Student: The surface this nanobody covers is a mostly helical patch of the DNA repair protein Rad50 from Arcobacteraceae, where hydrophobic side chains lie among charged, largely acidic ones.

The target sequence is: MNAKIKQLKDILEDDALLELDETIKEVSKNIKTEDDKEELQYLKDLKKYFEEVLVAISKDELEVEQAEDILAVLNEMQLEDDI

The starting nanobody is: EVQLVESGGGLVQPGGSLRLSCAASGFTFSEYFMYWVRQAPGKGLEWVSEIFPLINIKKYPQSVRGRFTISRDNAKNTLYLQMNSLRPEDTAVYYCAKPDVPFSDNSDNVEGLVRGQGTLVTVSS

Structure prediction before any mutation:
């Protein structure tokens, strides 16, 4: 497995999905506004997308350039994360 | 401002090929699921193809599988649909479409997608 693809897999499995599950649980408990509901739906959609990325990795269907692009997006999300 | 501008439609004979393009602007193109949907005369919208953001996953209904290929060029903010082995029943207005938010897969609700003006494809002798 290429180092970038392995890095992406590890971040998704060991960090991003775990944090996302915790955030989904917390937001689900405290829904008060329409913005809260929209945030919850976005978090669930993002979780589904990360799960599809892991499926693509497990099938050896992800290229190194794609992994690099996703890693860059994950880094940008951490800088803009307000969860 | 979000803009989706489709092009490449026209009149083609059965068995022919066309390549549709969609120029996108006003959003971070690479982070969105992108779709082609079509509307045949007198019919509702039909999902035709889906491409995932950032990964090379593409999905098609059985009616077009093996004949149509969706692709994207994130550097050019452009979505493509290569249509081969065209049939009269492929006659429709074809729309480039996107969900409201990044990384959202709305393939089950094509009526809720943001669409451009469309490009007419006519397959006839």
């Amino acid at each position: 497995m290429n180092a970038k693809i392995k890095q992406l897999k590890d971040i998704l499995e060991d960090d991003a999905l775990l944090e996302l599950d915790e955030t989904i649980k917390e937001v689900s408990k405290n829904i008060k506004t329409e913005d809260d509901k929209e945030e919850l739906q976005y978090l669930k959609d993002l979780k589904k997308y990360f799960e599809e990325v892991l499926v693509a990795i497990s099938k050896d269907e992800l290229e190194v350039e794609q992994a690099e692009d996703i890693l860059a997006v994950l880094n940008e999300m951490q800088l803009e994360d307000d969860i | 401002e979000v803009q989706l501008v489709e092009s490449g439609g026209g009149l083609v004979q059965p068995g022919g090929s066309l390549r549709l393009s969609c120029a996108a602007s006003g959003f971070t193109f690479s982070e969105y699921f992108m779709y082609w949907v079509r509307q045949a005369p007198g019919k509702g919208l039909e999902w035709v193809s889906e491409i995932f953001p950032l990964i090379n996953i593409k999905k098609y209904p059985q009616s077009v599988r093996g004949r149509f290929t969706i692709s994207r060029d994130n550097a050019k903010n452009t979505l493509y649909l290569q249509m081969n082995s065209l049939r009269p029943e492929d006659t429709a207005v074809y729309y480039c479409a996107k969900p409201d938010v990044p990384f959202s897969d709305n393939s089950d609700n094509v009526e809720g997608l943001v669409r451009g003006q469309g490009t007419l494809v006519t397959v006839s002798s």

How do they meet?

Tutor: All structures and outcomes here come from computation and remain unverified by measurement. Numbering is sequential, with no antibody scheme. The binder's Phe33 in CDR1, Phe52, Pro53 and Ile55 in CDR2, and Phe103 in CDR3 gather around target Tyr49. Binder Ser104 and Asp105 make polar contacts with target Asp45 and Lys48, respectively.

Student: Is the Ile57→His variant worse at binding than the starting design?

Tutor: No, they are predicted to be comparable. Either side chain at this CDR2 position only grazes target Glu52. The starting design remains the running best.

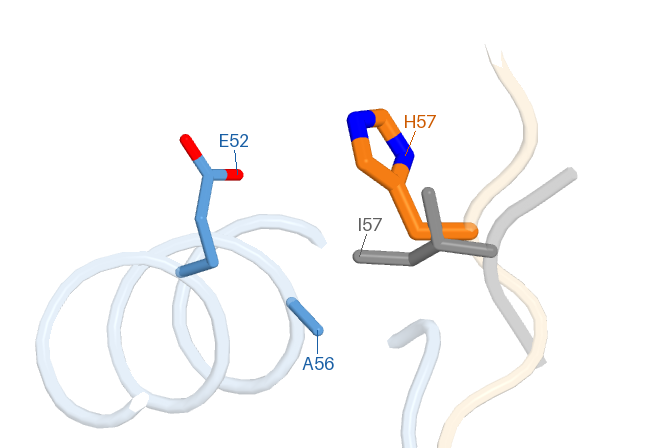
Ile57→His near target Glu52 and Ala56, with the old side chain gray, the new one orange and target residues blue. Dashes in these pictures mark polar contacts in a single prediction; only those that persist from model to model count as bonds in the text.

Student: Phe33→Leu/Phe52→His: keep or toss?

Tutor: Toss; predicted binding worsens greatly. Both phenylalanines rest against target Tyr49, and binder Phe52 also meets target Glu52. The variant has no reliable placement on the target. Lost aromatic packing may be responsible, but the changes are not separated here.

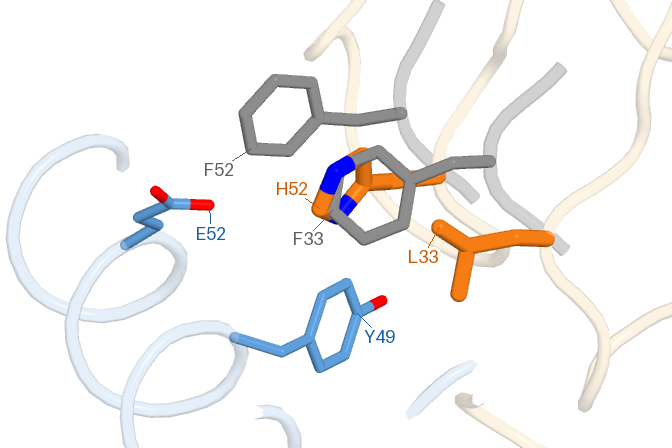
Phe33→Leu/Phe52→His beside target Tyr49 and Glu52.

Student: Might Ile55→Trp/Phe103→Tyr bind more poorly?

Tutor: Yes, far poorer binding is expected. Binder Ile55 touches target Tyr49, Val53 and Leu62, while binder Phe103 sits among target Leu46, Tyr49, Val73 and Met77. No convincing complex emerges, perhaps because these hydrophobic sites cannot take the added bulk or polarity.

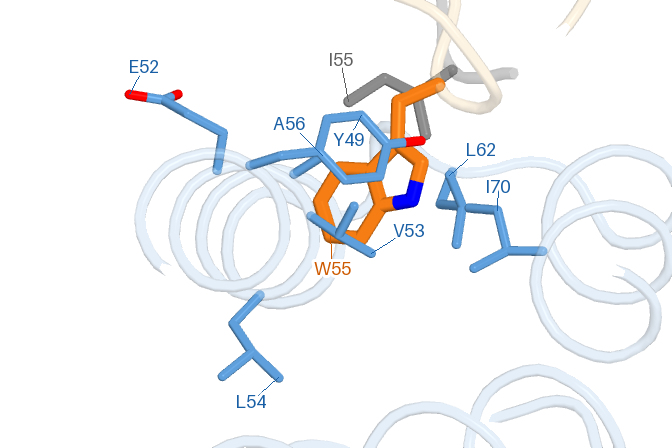
Ile55→Trp overlaid on the earlier pose, near target Tyr49, Val53, Leu62 and Ile70.

Student: Which direction does binding move with Ile55→Phe/Phe103→Lys?

Tutor: Sharply downward in the prediction, with no dependable pose. The same hydrophobic sites now receive a rigid ring and a charge. Burying lysine is generally costly, though either change could be at fault.

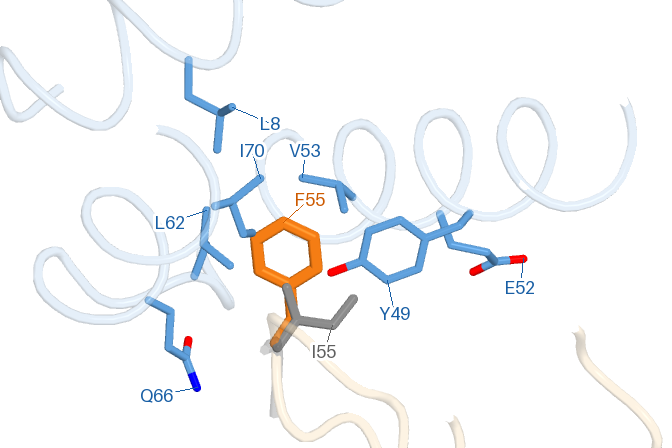
Ile55→Phe overlaid on the earlier pose, near target Tyr49, Val53, Leu62 and Gln66.

Student: Does Pro102→Met/Phe103→Val bind more tightly or more loosely than the running best?

Tutor: Much more loosely, as modelled, and its placement is uncertain. Binder Pro102 only brushes target Tyr42, but may shape CDR3, and valine probably cannot fill the space that binder Phe103 occupies.

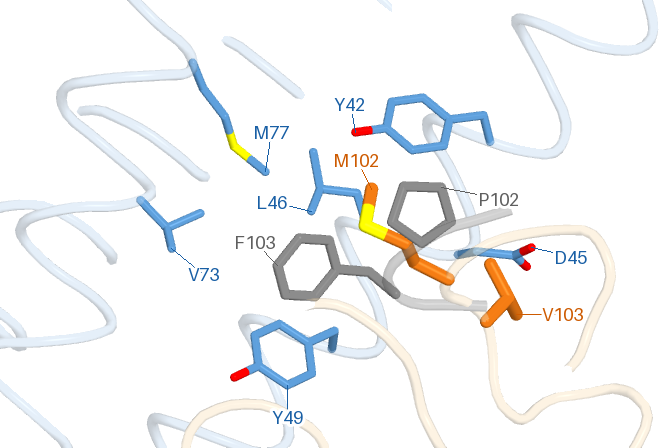
Pro102→Met/Phe103→Val overlaid on the earlier pose, near target Tyr42, Leu46, Tyr49 and Met77.

Student: Would Phe33→Val leave the nanobody binding any differently?

Tutor: Yes, it is predicted to bind far more weakly. This change alone removes a ring from target Tyr49 and leaves no trustworthy pose, suggesting that a small aliphatic group cannot replace that aromatic contact.

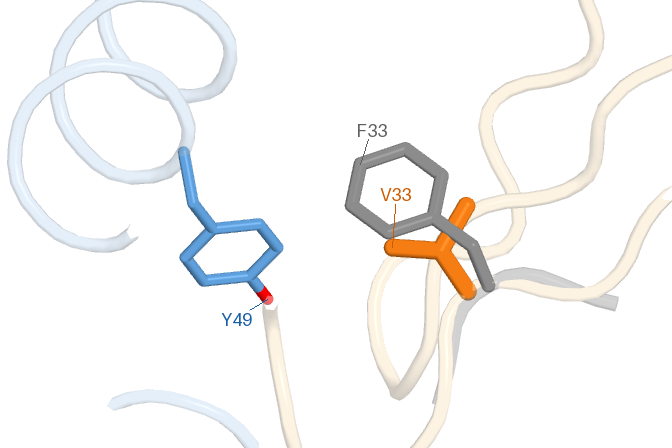
Phe33→Val beside target Tyr49.

Student: Is the Glu31→His/Ile57→His variant worse at binding than the running best?

Tutor: No, it is predicted to be better, and becomes the running best. In CDR1, Glu31 sits near the like-charged target Glu76, whereas His31 rests on target Val73. Binder His57 skims target Glu52, Ala56 and Glu61, and binder Ile55 shifts from target Tyr49 and Val53 toward Glu52. Since Ile57→His alone is neutral, the gain probably involves His31 relieving repulsion, though the changes may cooperate.

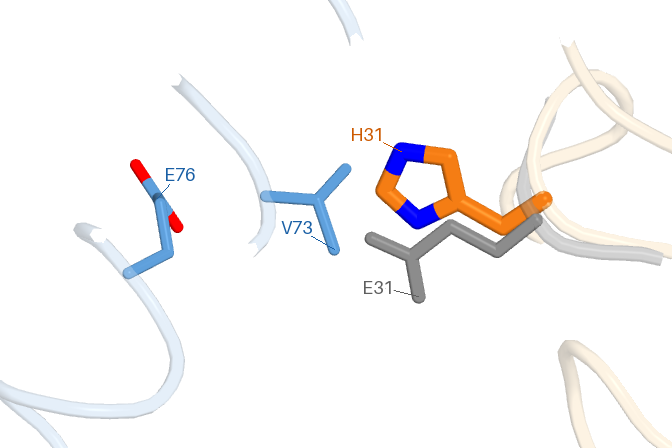
Glu31→His beside target Val73 and Glu76.

Student: Asp100→Glu: keep or toss, binding-wise?

Tutor: Either; computed binding is about the same, so Asp100 stays. Neither side chain at this CDR3 position holds a lasting contact with the target. Binder Ser104 loses its packing against target Asp45 at no evident cost.

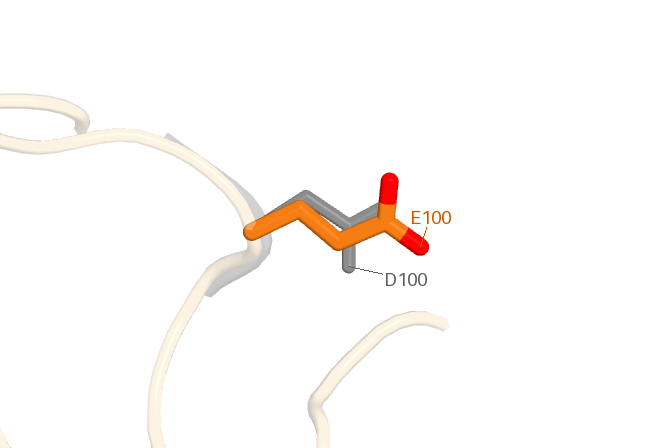
Asp100→Glu, with no target residue close enough to draw.

Student: Might Asn56→Lys be expected to bind more poorly?

Tutor: Yes, much poorer binding is expected. Asn56 in CDR2 hydrogen-bonds to target Gln66, and with lysine no credible arrangement appears. A long, charged side chain may fit badly despite the nearby target acids, but the contacts do not settle why.

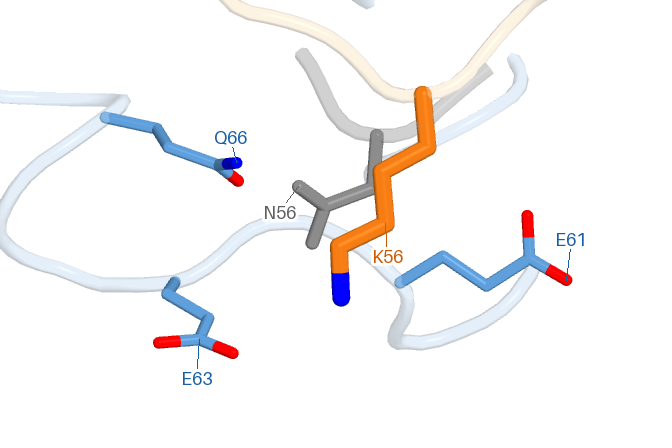
Asn56→Lys near target Glu61, Glu63 and Gln66.

Student: Which way does binding move with Phe33→Leu/Asn56→Arg?

Tutor: Steeply downward, by prediction. This replaces both the ring on target Tyr49 and the amide bonded to target Gln66, and the pose becomes unreliable. Other single changes at each position are damaging, so either could contribute.

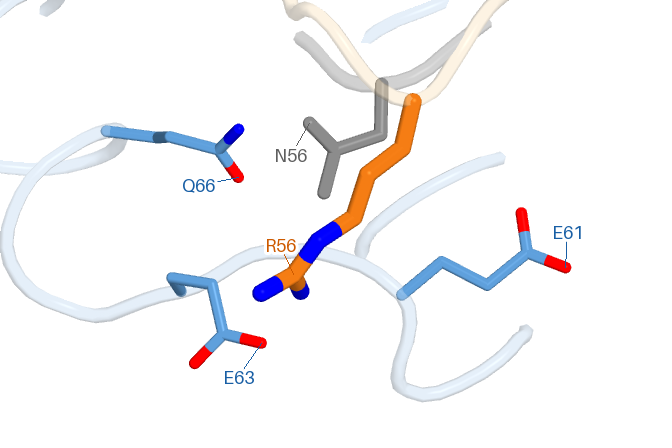
Asn56→Arg overlaid on the earlier pose, near target Glu61, Glu63 and Gln66.

Student: Does Asp105→Tyr hold the target more tightly or more loosely?

Tutor: Far more loosely, as computed. Asp105 in CDR3 forms a salt bridge with target Lys48. Tyrosine instead lies against target Asp45 and Lys48, while binder Ser104 loses its packing with that aspartate. Surface contact apparently cannot replace the charge pair.

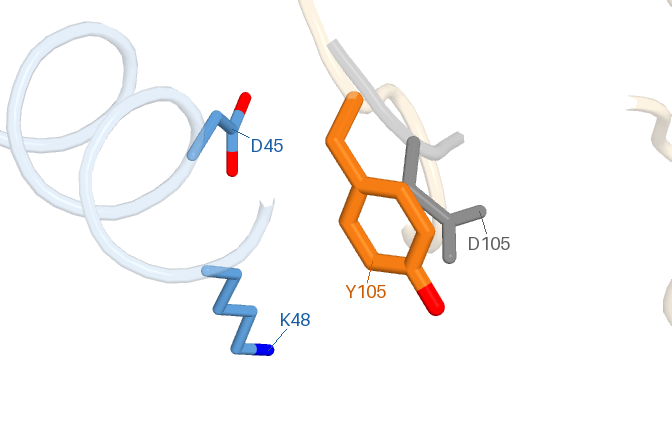
Asp105→Tyr beside target Asp45 and Lys48.

Student: Would Phe52→Val make any difference to binding?

Tutor: Yes, stronger binding is predicted, and this becomes the running best. At this stage the phenylalanine leans on target Glu52, while valine meets target Tyr49 as well. The backbones of binder Leu54 and Ile55 take over from Asn56 in hydrogen-bonding to target Gln66, and binder Lys59 gains a salt bridge to target Glu52. The smaller side chain plausibly lets CDR2 settle closer.

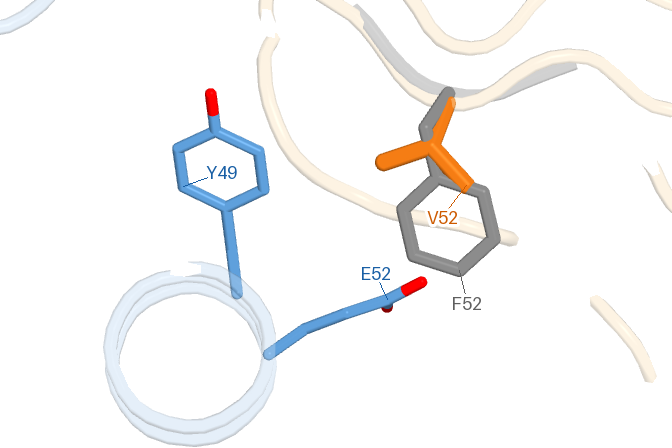
Phe52→Val beside target Tyr49 and Glu52.

Student: Is the Val52→Trp variant worse at binding than the running best?

Tutor: Yes, far worse in the prediction. Tryptophan still touches target Tyr49 and Glu52. However, binder Ile55 trades its contact with target Glu52 and backbone bond to target Gln66 for contact with Tyr49, and binder His57 leaves target Ala56. Bulk here seems to displace the loop.

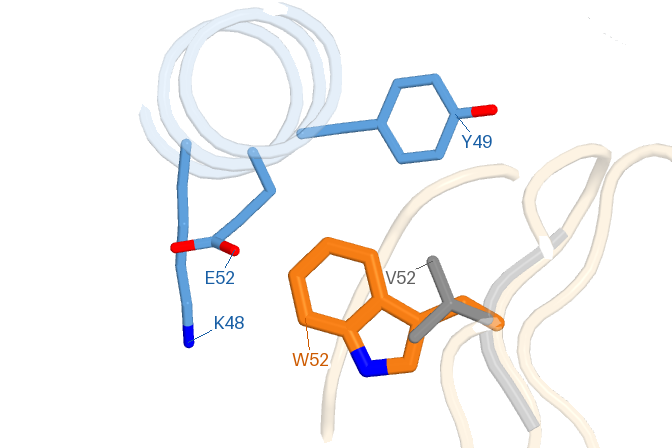
Val52→Trp near target Lys48, Tyr49 and Glu52.

Student: Leu54→Lys: keep or toss?

Tutor: Toss; modelled binding falls greatly, with no well-defined complex. Besides its backbone bond to target Gln66, Leu54 in CDR2 nestles against target Asp69 and Ile70. A charge probably suits that partly hydrophobic spot poorly, even with an acid nearby.

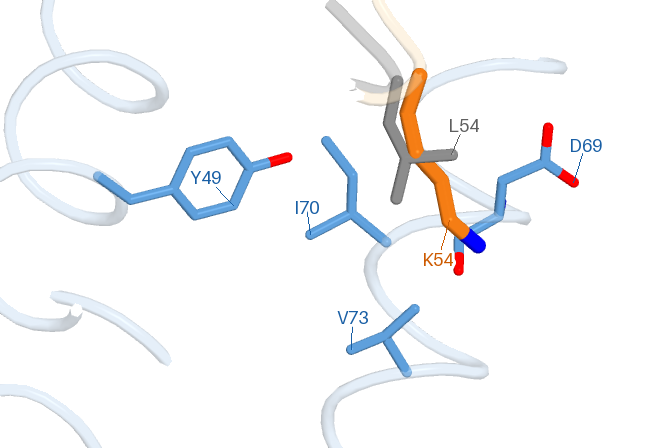
Leu54→Lys overlaid on the earlier pose, near target Tyr49, Asp69, Ile70 and Val73.

Student: Might Leu54→Phe/Ile55→Leu bind more poorly?

Tutor: Yes, it is expected to bind much more poorly. Binder Phe54 adds contact with target Val73, but binder Leu55 no longer reaches target Leu62, and neither keeps its backbone bond to target Gln66. Binder His57 and Lys59 also lose target Ala56 and Glu52, respectively. Shape appears to matter here along with hydrophobicity.

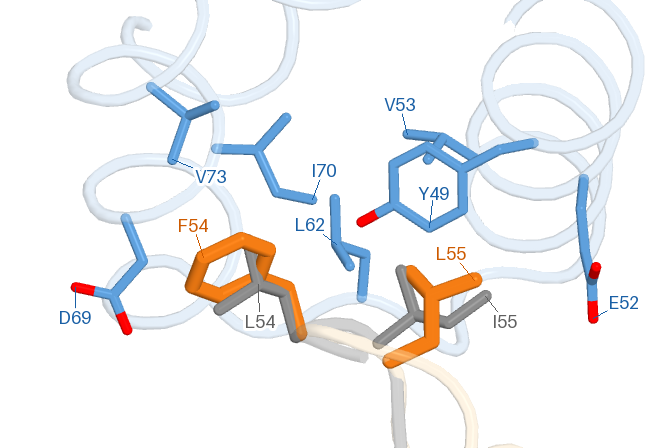
Leu54→Phe/Ile55→Leu near target Val53, Leu62, Ile70 and Val73.

Student: Which direction does binding move with Val101→Arg?

Tutor: Upward, by prediction, making this the running best. Val101 in CDR3 hardly reaches target Tyr42, whereas arginine lies against it. That tyrosine also gains a backbone hydrogen bond from binder Pro102 and packing from binder Ser104. Arginine's long, flat-ended cationic side chain suits aromatic rings and may anchor the loop.

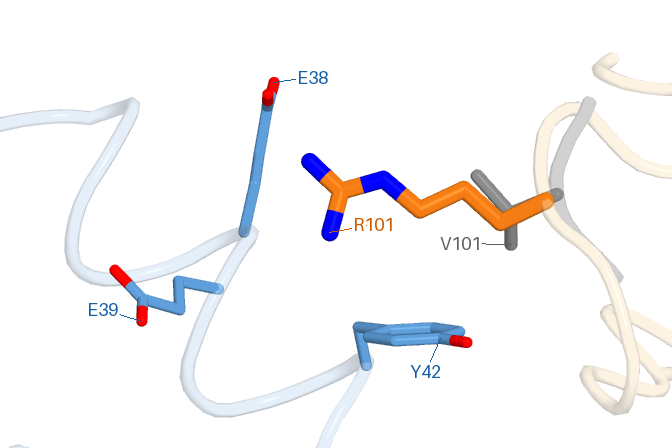
Val101→Arg near target Glu38, Glu39 and Tyr42.

Student: Is binding tighter or looser with Pro53→Phe/Lys59→His?

Tutor: Far looser, as modelled, and no reliable pose remains. Binder Pro53 presses on target Tyr49 and hydrogen-bonds to it through the backbone, while binder Lys59 pairs with target Glu52. Phenylalanine may crowd CDR2, and a mostly neutral histidine may forfeit the salt bridge; their shares are unknown.

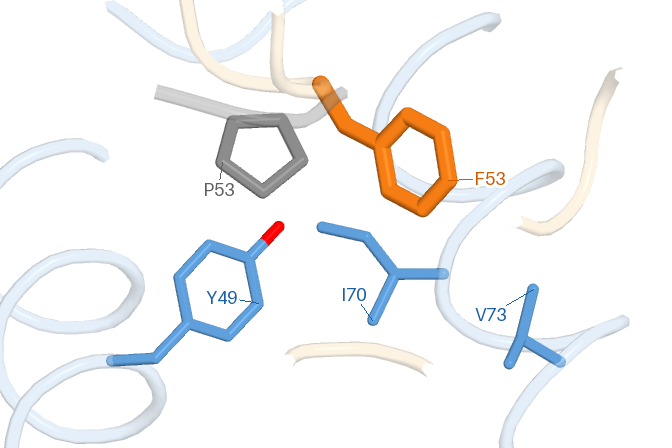
Pro53→Phe near target Tyr49, Ile70 and Val73.

Student: Would His57→Ile bind any differently from the running best?

Tutor: Yes, more weakly, according to the prediction. Binder His57 now rests on target Ala56 and hydrogen-bonds to target Glu61. Isoleucine makes no lasting contact, although binder Ile55 gains target Val53. The two residues are comparable in the starting design, so histidine's value seems to depend on how the loop sits.

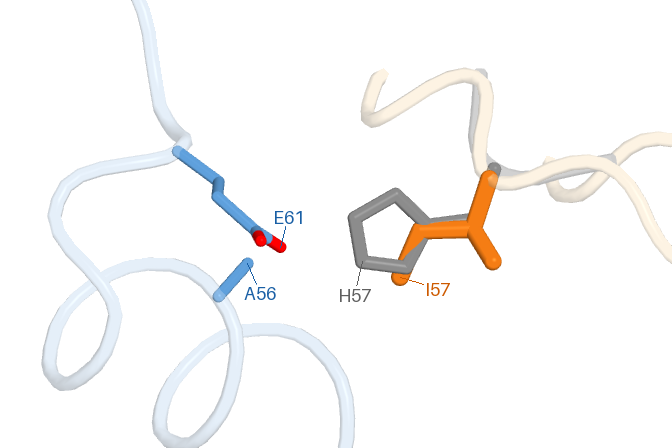
His57→Ile beside target Ala56 and Glu61.

Student: Is the Leu54→Lys/Phe103→Tyr variant worse at binding?

Tutor: Yes, it is predicted to be far worse, with no convincing placement. Binder Leu54 lies on target Asp69 and Ile70, and binder Phe103 on target Tyr49, Val73 and Met77. Leu54→Lys is very damaging alone, so this says little about tyrosine's extra hydroxyl.

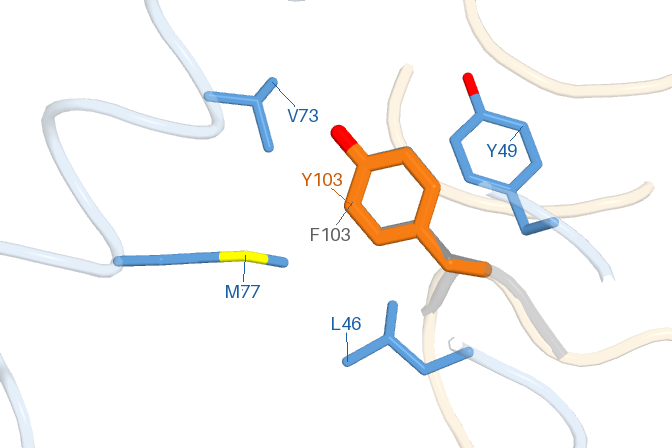
Phe103→Tyr overlaid on the earlier pose, near target Leu46, Tyr49, Val73 and Met77.

Student: Which design is best overall?

Tutor: The one carrying Glu31→His/Phe52→Val/Ile57→His/Val101→Arg. Its predicted binding is far better than the starting design's, and its interface is modelled with confidence.

Its sequence is: EVQLVESGGGLVQPGGSLRLSCAASGFTFSHYFMYWVRQAPGKGLEWVSEIVPLINHKKYPQSVRGRFTISRDNAKNTLYLQMNSLRPEDTAVYYCAKPDRPFSDNSDNVEGLVRGQGTLVTVSS

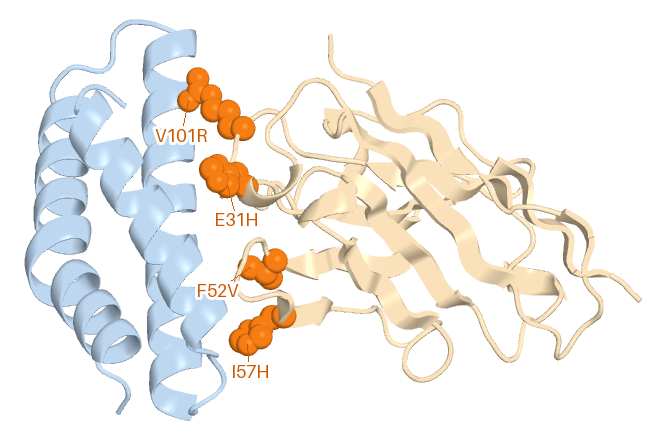
The whole final complex, with the target pale blue, the binder pale orange and side chains that differ from the start as orange spheres.

Student: What does this target want from a binder?

Tutor: The predictions favor a hydrophobic cluster around target Tyr49, built from the binder's aromatic Phe33, compact Val52, Pro53 and Phe103, which also covers target Val73 and Met77. Beside it, they favor aliphatic binder Leu54 and Ile55 on target Ile70 and Leu62, with their backbones bonded to target Gln66.

Around the rim, they favor binder His31 on target Val73, binder His57 bonded to target Glu61, and binder Arg101 on target Tyr42. Binder Ser104 hydrogen-bonds to target Asp45, and salt bridges join binder Lys59 and Asp105 to target Glu52 and Lys48.

On the binder, they disfavor shrinking position 33, bulk at 52, lysine at 54 or 56, trading the acid at 105 for a ring, and probably an acid at 31. Every variant altering 53, 55, 59, 102 or 103 fares far worse, but each carries a second change, so the case for preserving any one of those residues is less certain.